# Nanobody variants against a Burkholderiales antidote protein

The target is an addiction module antidote protein from Burkholderiales, or possibly one domain of it. The site spans several helices, the N-terminal tail and nearby loops.

Target sequence: MKHTDWLNNKLKDDNFAAQYLTQAAQDLEPAVFIAALRHVVDARGGLAKVADVGNLSKASLYKAIPHSGQGNPTARTMFAALRASGLNLTFSAATQ

Starting nanobody (VHH): QVQLVETGGGLVQPGGSLRLSCAASGFNFKVSFFGWARQVPGKGLEWVSYIALNILTEYQDSVKGRFTISRDNAKSTVYLQMNSLKPEDTAVYYCATSVYDPDTDPLIESWGQGTQVTVSS

In silico complex, binder last:
Amino acid sequence: MKHTDWLNNKLKDDNFAAQYLTQAAQDLEPAVFIAALRHVVDARGGLAKVADVGNLSKASLYKAIPHSGQGNPTARTMFAALRASGLNLTFSAATQ
Amino acid sequence: QVQLVETGGGLVQPGGSLRLSCAASGFNFKVSFFGWARQVPGKGLEWVSYIALNILTEYQDSVKGRFTISRDNAKSTVYLQMNSLKPEDTAVYYCATSVYDPDTDPLIESWGQGTQVTVSS
């Protein structure tokens, strides 16, 4: 039994992956979102797919979106990871 | 160093309740996801519940509606609230997480030492 099999399987579902990232984005600590993005990428093609989609090196991606969340990805990198994962950004007004 | 320490086990009558705690240290708790597993006597390990972030949870069918997993990021602690306990819930309960090496980023499972829960019939 592998602990990570659960999350990886759930993140293959489009609605769960979108909900996961949406929840992570609500945290004030950016590391939470960056780590969540890396988990989604791992479940949906890996860093190799992000590198291909975004014309980026895997070495730079390892540093930009680490599992620790301790990275500082460019907007270009984040959009490439989302495109590679088949996900879109949407925006809503903050709740009152 | 990564540590997970389970507490809160004990002896309880059927229908009773226990709350297990898993205190975590040595890694970034807030970005990690966690699970509870149990070793039932004479059987192998089986998963019980998982939590990602605060609200994304899943439960084994046999415990759904009776057990609740939660986490407190401020205390770096994961909980398993176990209600309506049955003799079949008797097991050693372990918490688990995945830890990544920041230099090489390999996935390493980390497990606690476990806490005994005994439900006497």
């Amino acid at each position: 039994m592998k602990h990570t099999d659960w999350l990886n399987n759930k993140l293959k579902d489009d609605n769960f992956a979108a909900q996961y990232l949406t929840q992570a984005a609500q945290d004030l600590e950016p590391a939470v979102f960056i780590a969540a993005l890396r988990h989604v990428v791992d479940a949906r093609g890996g860093l190799a797919k992000v590198a291909d989609v975004g014309n980026l090196s895997k070495a730079s991606l390892y540093k930009a979106i680490p599992h620790s969340g301790q990275g500082n990805p460019t907007a270009r990198t984040m959009f490439a990871a989302l495109r590679a994962s088949g996900l879109n950004l949407t925006f809503s007004a903050a709740t009152q | 160093q990564v540590q997970l320490v389970e507490t809160g086990g004990g002896l309880v009558q059927p229908g009773g309740s226990l709350r297990l705690s898993c205190a975590a240290s040595g890694f970034n708790f807030k970005v990690s996801f966690f699970g509870w597993a149990r070793q039932v006597p004479g059987k192998g390990l089986e998963w019980v519940s998982y939590i990602a972030l605060n609200i994304l949870t899943e439960y084994q069918d046999s415990v759904k509606g009776r057990f609740t997993i939660s986490r407190d990021n401020a205390k770096s602690t994961v909980y398993l609230q176990m209600n309506s306990l049955k003799p079949e819930d008797t097991a050693v309960y372990y918490c688990a997480t995945s830890v990544y090496d920041p230099d090489t980023d390999p996935l390493i499972e980390s497990w606690g030492q476990g806490t005994q829960v005994t439900v006497s019939s």

The structures and outcomes here are computed predictions that no experiment has verified. Numbering is sequential along each chain and follows no antibody scheme. Target residues are labelled as such, and all others are the binder's. Each candidate is made from and compared with the reference, the best design so far.

## 1. I55T

I55T seems to enhance predicted affinity. In CDR2, Ile55 only rests against target Gln23, whereas Thr55 hydrogen-bonds to it through side chain and backbone, and the Asn54 backbone joins in. A small hydroxyl-bearing residue probably suits the glutamine's amide better than a hydrocarbon does. This candidate becomes the reference.

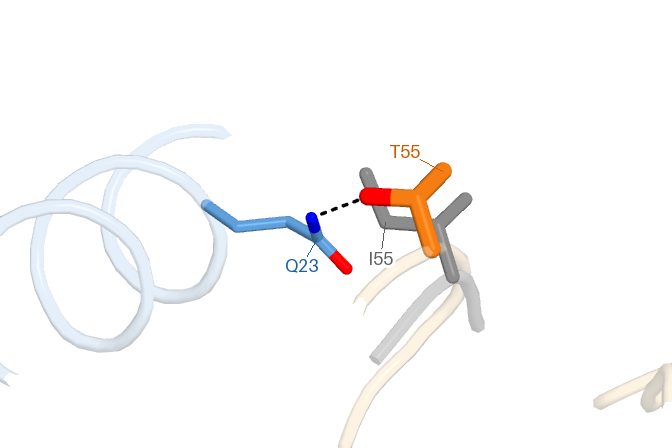
I55T, with the old side chain in gray, the new one in orange and target Gln23 in blue. The close-ups each come from a single predicted structure, whose polar contacts are dashed; a bond that most other predictions lack is treated as absent in the text.

## 2. V31I and Y100A

The V31I and Y100A mutations together boost predicted affinity. In CDR1, Ile31 keeps valine's contacts with target Val32 and Ala35 and also reaches target Ala31 and Ser68. In CDR3, Ala100 gives up tyrosine's hydrogen bond to target His67 but lies against both that residue and target Ser68. The pair may fit the helix and loop more closely, though this candidate cannot divide the credit. Both are carried forward.

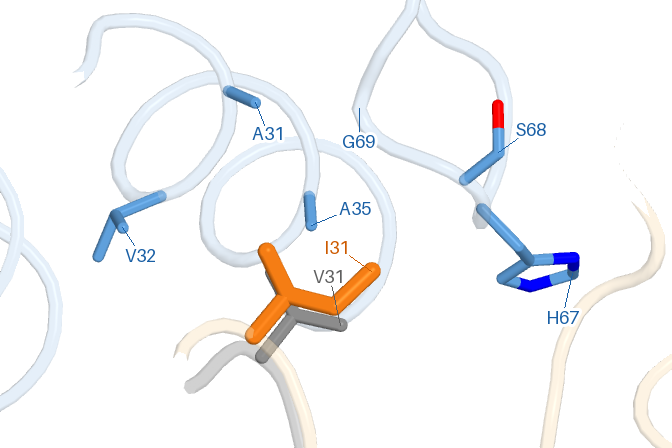
V31I with target Ala31, Val32, Ala35, His67 and Ser68.

## 3. D105Y

Binding after D105Y is predicted to be much weaker. Asp105 in CDR3 forms a salt bridge with target Arg38 and hydrogen bonds with target His67. Tyrosine retains only a backbone bond to that histidine and contact with target Tyr62. A neutral ring apparently cannot stand in for the compact, charged carboxylate. The reference keeps Asp105.

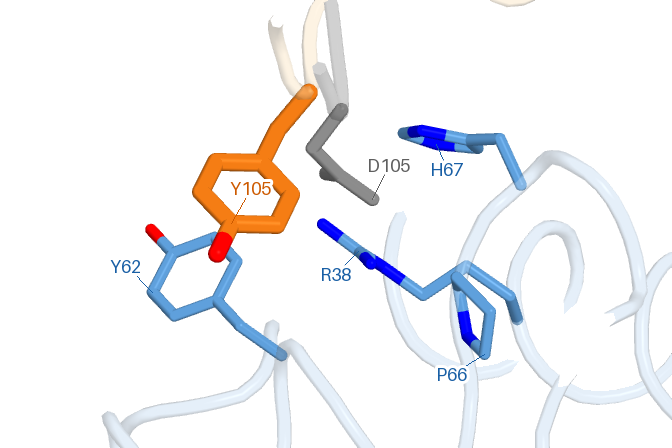
D105Y with target Arg38, Tyr62, Pro66 and His67.

## 4. F34N and E58W

With F34N and E58W, the nanobody is expected to bind far less strongly. Trp58 in CDR2 still leans on target Trp6 but lacks the hydrogen bond that glutamate accepts from it. Position 34 in CDR1 only grazes target His3 before and after, so any cost there may arise within the nanobody. Neither mutation is kept.

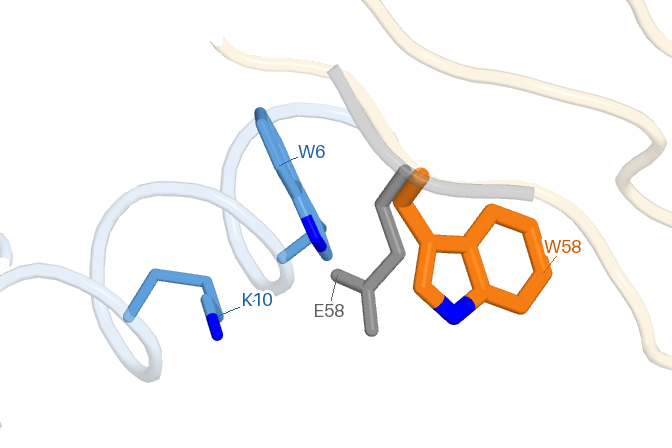
E58W with target Trp6 and Lys10.

## 5. T97L and S98Y

T97L with S98Y seems to diminish predicted affinity sharply. In CDR3, Ser98 hydrogen-bonds to target His3 through both hydroxyl and backbone, while Tyr98 merely presses against target His3 and Thr4. The Phe33 backbone also loses its bond to the histidine, and position 97 loses a marginal contact. The large ring plausibly disrupts this polar network. The reference stands.

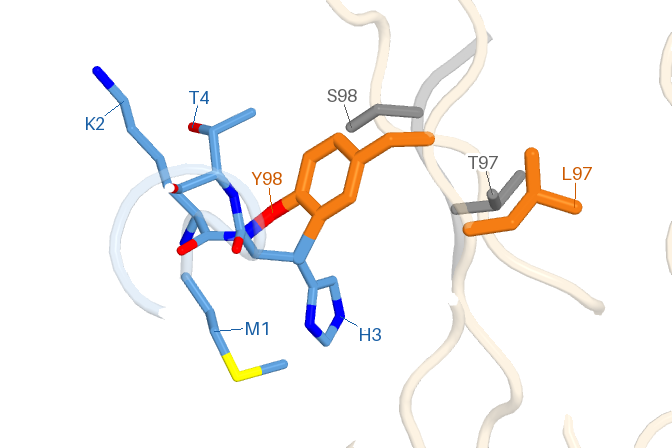
S98Y and T97L with target Met1, Lys2, His3 and Thr4.

## 6. K30S

The K30S mutation is predicted to leave affinity about the same. Lys30 in CDR1 forms salt bridges with target Asp27 and Glu29 and touches target Val32, whereas serine only brushes the valine. These charge pairs may be exposed to water, where they would add little net stability. The reference retains Lys30.

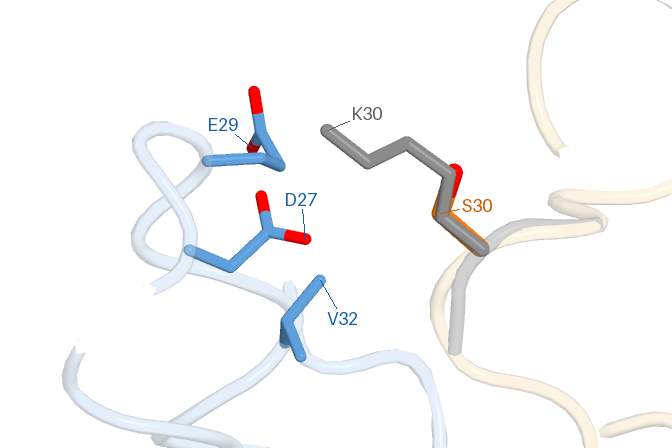
K30S with target Asp27, Glu29 and Val32.

## 7. F34N and E109R

Modelled binding after F34N and E109R is much weaker. Glu109 in CDR3 lies against target His3 and hydrogen-bonds to its backbone. Arginine, whose side chain cannot accept such a bond, touches target Thr4 instead. Ala96 and Ser98 also lose bonds to the histidine, and Asn34 makes no lasting target contact. Either mutation could be responsible, and both are dropped.

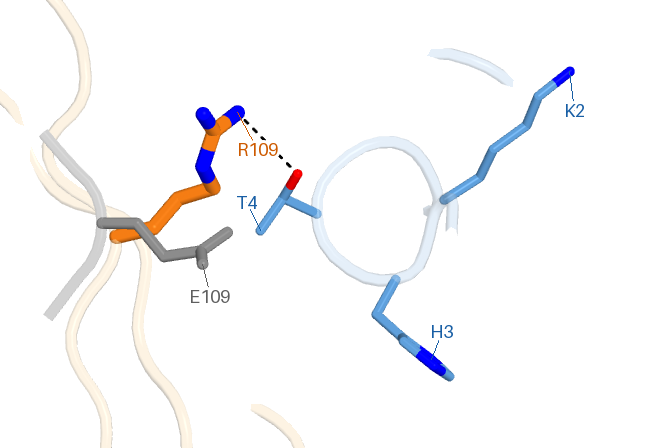
E109R with target Lys2, His3 and Thr4.

## 8. Y50F and E109S

If the nanobody carries Y50F and E109S, it is expected to bind less strongly. Phe50 in CDR2 preserves the contact with target Trp6 and adds one with target His3. Ser109 no longer holds that histidine, and the Ala96 backbone bond to it disappears. Shortening the glutamate looks the likelier cause, although it is not tested alone. The reference is unchanged.

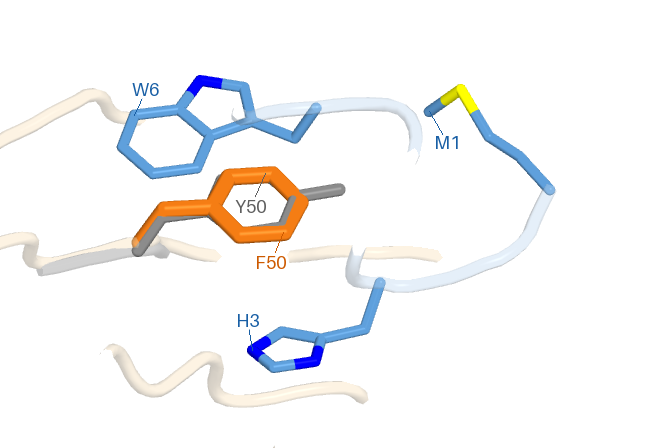
Y50F with target Met1, His3 and Trp6.

## 9. F34T

F34T seems to diminish computed affinity greatly. Both residues hardly touch target His3, so direct contacts do not explain the result. Ala96 and Ser98 do lose hydrogen bonds to that histidine, suggesting that the ring supports the binding loops from inside the nanobody. This would also fit both candidates carrying F34N. The mutation is discarded.

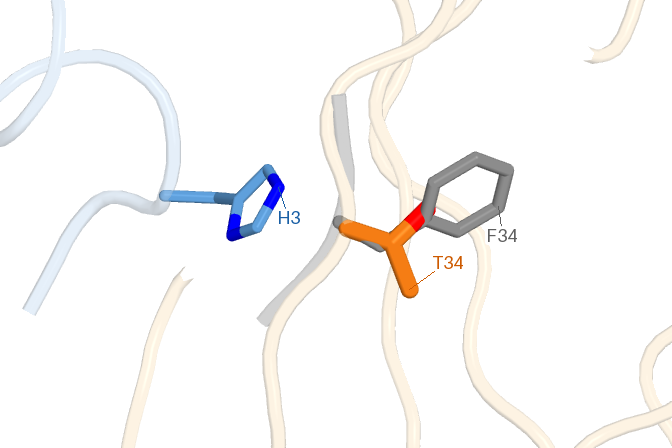
F34T with target His3.

## 10. N54Q and T97E

The N54Q and T97E mutations severely compromise predicted affinity. Gln54 in CDR2 keeps the backbone bond to target Gln23, and position 97 in CDR3 still only skims target His3. Ala96 loses its bond to the histidine, but the contacts explain little of so large a drop. Neither mutation is retained.

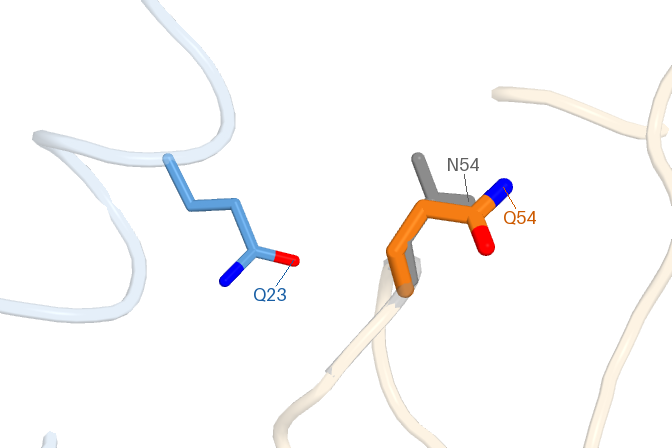
N54Q with target Gln23.

## 11. T55S and E58F

Binding after T55S and E58F is predicted to be weaker. Despite its hydroxyl, Ser55 loses threonine's hydrogen bonds to target Gln23. Phe58 spreads across target Trp6, Lys10 and Phe16 but cannot form glutamate's hydrogen bond to the tryptophan. The extra nonpolar contact apparently does not repay these polar losses in CDR2. The reference stays as it is.

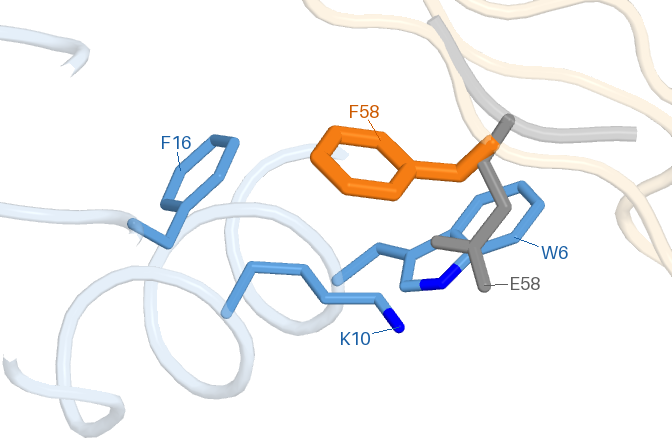
E58F with target Trp6, Lys10 and Phe16.

## 12. A100Q

With A100Q, the nanobody is expected to bind far less strongly. Glutamine touches target His67 and Ser68 just as alanine does. However, target His3 loses its contact with framework Trp47 and its bonds to the Ala96 and Ser98 backbones. The longer side chain may push CDR3 out of position. Ala100 stays.

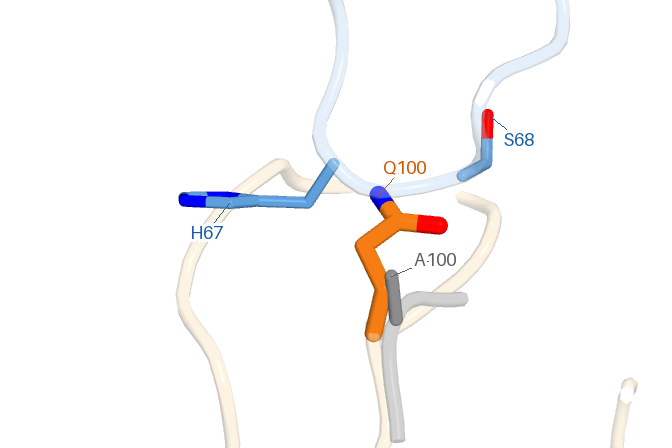
A100Q with target His67 and Ser68.

## 13. A100Y

A100Y seems to diminish predicted affinity. The restored tyrosine touches target His67 but not target Ser68, and the Ser98 backbone bond to target His3 is lost. This isolates one mutation from candidate 2 and supports keeping alanine alongside Ile31. Tyrosine costs less than glutamine, so size alone cannot set the order.

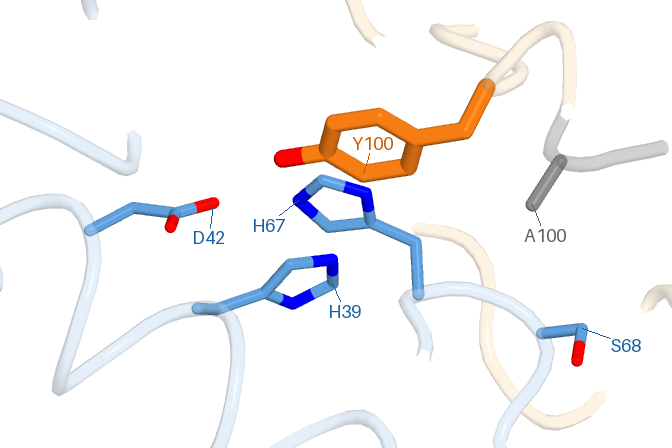
A100Y with target His39, Asp42, His67 and Ser68.

## 14. Y50I and S98Q

The Y50I and S98Q mutations greatly compromise modelled affinity. Ile50 still meets target Trp6, but Gln98 trades serine's hydrogen bonds to target His3 for contact with target Thr4. Phe33, Ala96 and Glu109 lose their bonds to the histidine too. As in candidate 5, crowding at position 98 is plausible, but a second mutation clouds the inference. Both are dropped.

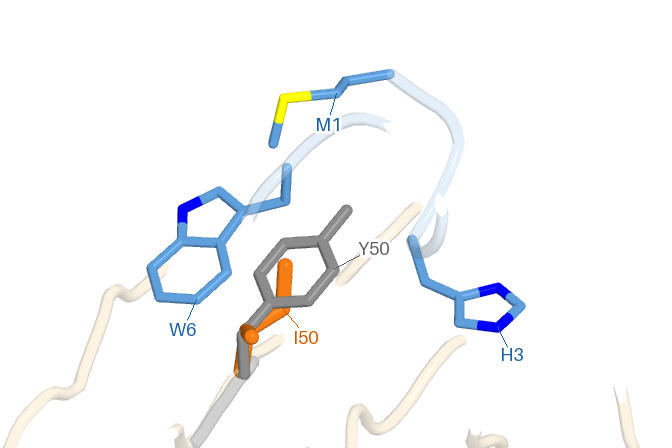
Y50I with target Met1, His3 and Trp6.

## 15. I31W

Predicted binding after I31W is much weaker. Tryptophan keeps isoleucine's contacts with target Ala31, Val32 and Ala35 but loses target Ser68. That modest change hardly accounts for the drop, though the rigid indole may be too bulky for the space between helix and loop. The reference keeps Ile31.

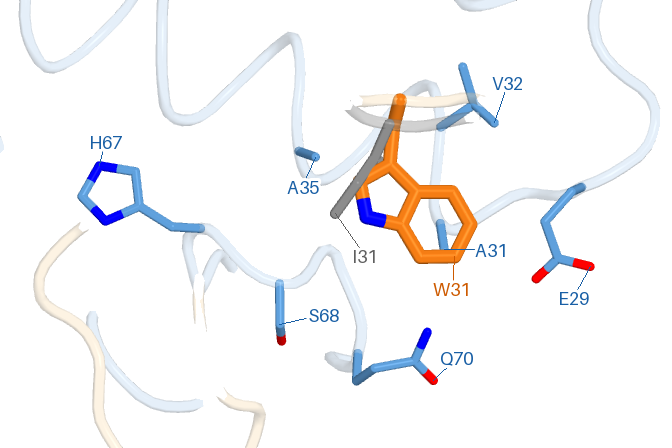
I31W with target Ala31, Val32, Ala35, His67 and Ser68.

## 16. F33L and T55K

If the nanobody carries F33L and T55K, it is expected to bind less strongly. Leu33 in CDR1 touches the same residues as phenylalanine but loses the backbone bond to target His3. Lys55 gives up the bonds to target Gln23, and nearby Leu53 parts from target Gln23 and Ala24. Both mutations may contribute, and neither is kept.

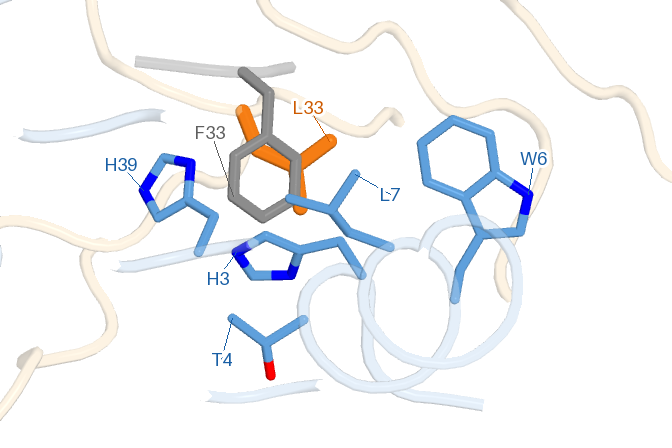
F33L with target His3, Thr4, Trp6, Leu7 and His39.

## 17. F33L

F33L alone seems to diminish predicted affinity. Leucine remains against target His3, Trp6 and Leu7, but the contact with target Thr4 and the backbone bond to the histidine are gone. The flat ring probably seats the target's N-terminal segment better than a branched chain does. Phe33 stays.

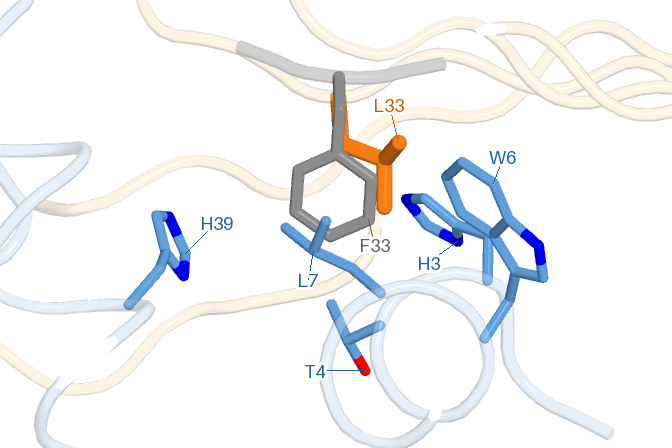
F33L beside target His3, Thr4, Trp6, Leu7 and His39.

## 18. F34Y and P106E

The F34Y and P106E mutations boost predicted affinity. Tyr34, like phenylalanine, only grazes target His3, and position 106 in CDR3 has no lasting target contact in either form. Neighbouring Asp105 leaves target Tyr62, meets target Pro66 and gains a hydrogen bond to the backbone of target Ser68. Replacing proline may let the loop settle while tyrosine preserves the ring at position 34, but neither effect is isolated. Both mutations are carried forward.

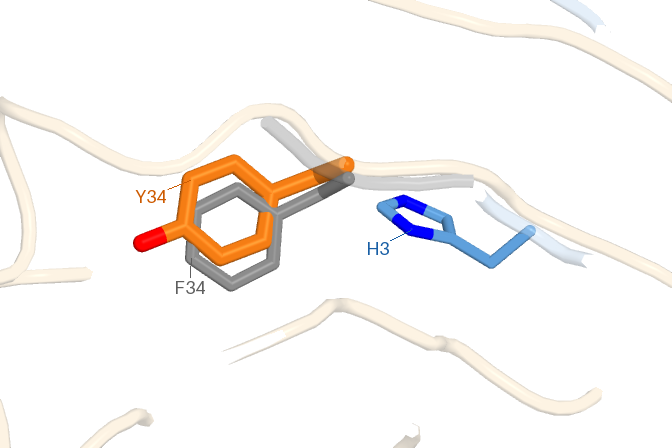
F34Y with target His3.

## The final design

Candidate 18 is the best of the series and is predicted to bind far better than the start. It carries V31I, F34Y, I55T, Y100A and P106E.

Final sequence: QVQLVETGGGLVQPGGSLRLSCAASGFNFKISFYGWARQVPGKGLEWVSYIALNTLTEYQDSVKGRFTISRDNAKSTVYLQMNSLKPEDTAVYYCATSVADPDTDELIESWGQGTQVTVSS

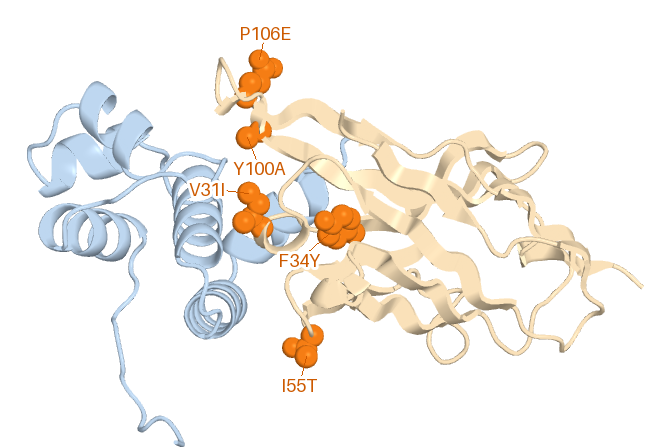
The final complex, with the target in pale blue, the binder in pale orange and side chains that differ from the start as orange spheres.

## What this target wants from a binder

The predictions favor a close polar network around target His3, made by the Phe33 and Ala96 backbones, a small Ser98 and an acidic Glu109. Phenylalanine is preferred over leucine at position 33. An aromatic ring is also favored at position 34, although it scarcely meets the target.

Along the helices, the favored design places a medium-sized hydrophobic residue, Ile31, against target Ala31, Val32 and Ala35. Thr55 hydrogen-bonds to target Gln23, while Glu58 bonds to target Trp6 and pairs with target Lys10. Tyr50 also covers target Trp6, and Ala52, Leu53 and Leu56, which are never varied, surround target Tyr20. Near target His67, the predictions favor a small Ala100 and the carboxylate of Asp105, which also pairs with target Arg38. The salt bridges of Lys30 appear dispensable.

The clearest things to avoid, each predicted from a single mutation, are tryptophan at 31, loss of the ring at 33 or 34, glutamine or tyrosine at 100, and tyrosine at 105. Paired mutations argue less firmly against aromatics at 58, larger residues at 97 and 98, and replacement of Tyr50, Thr55 or Glu109. Overall, the predictions favor keeping well-placed hydrogen bonds over adding bulk.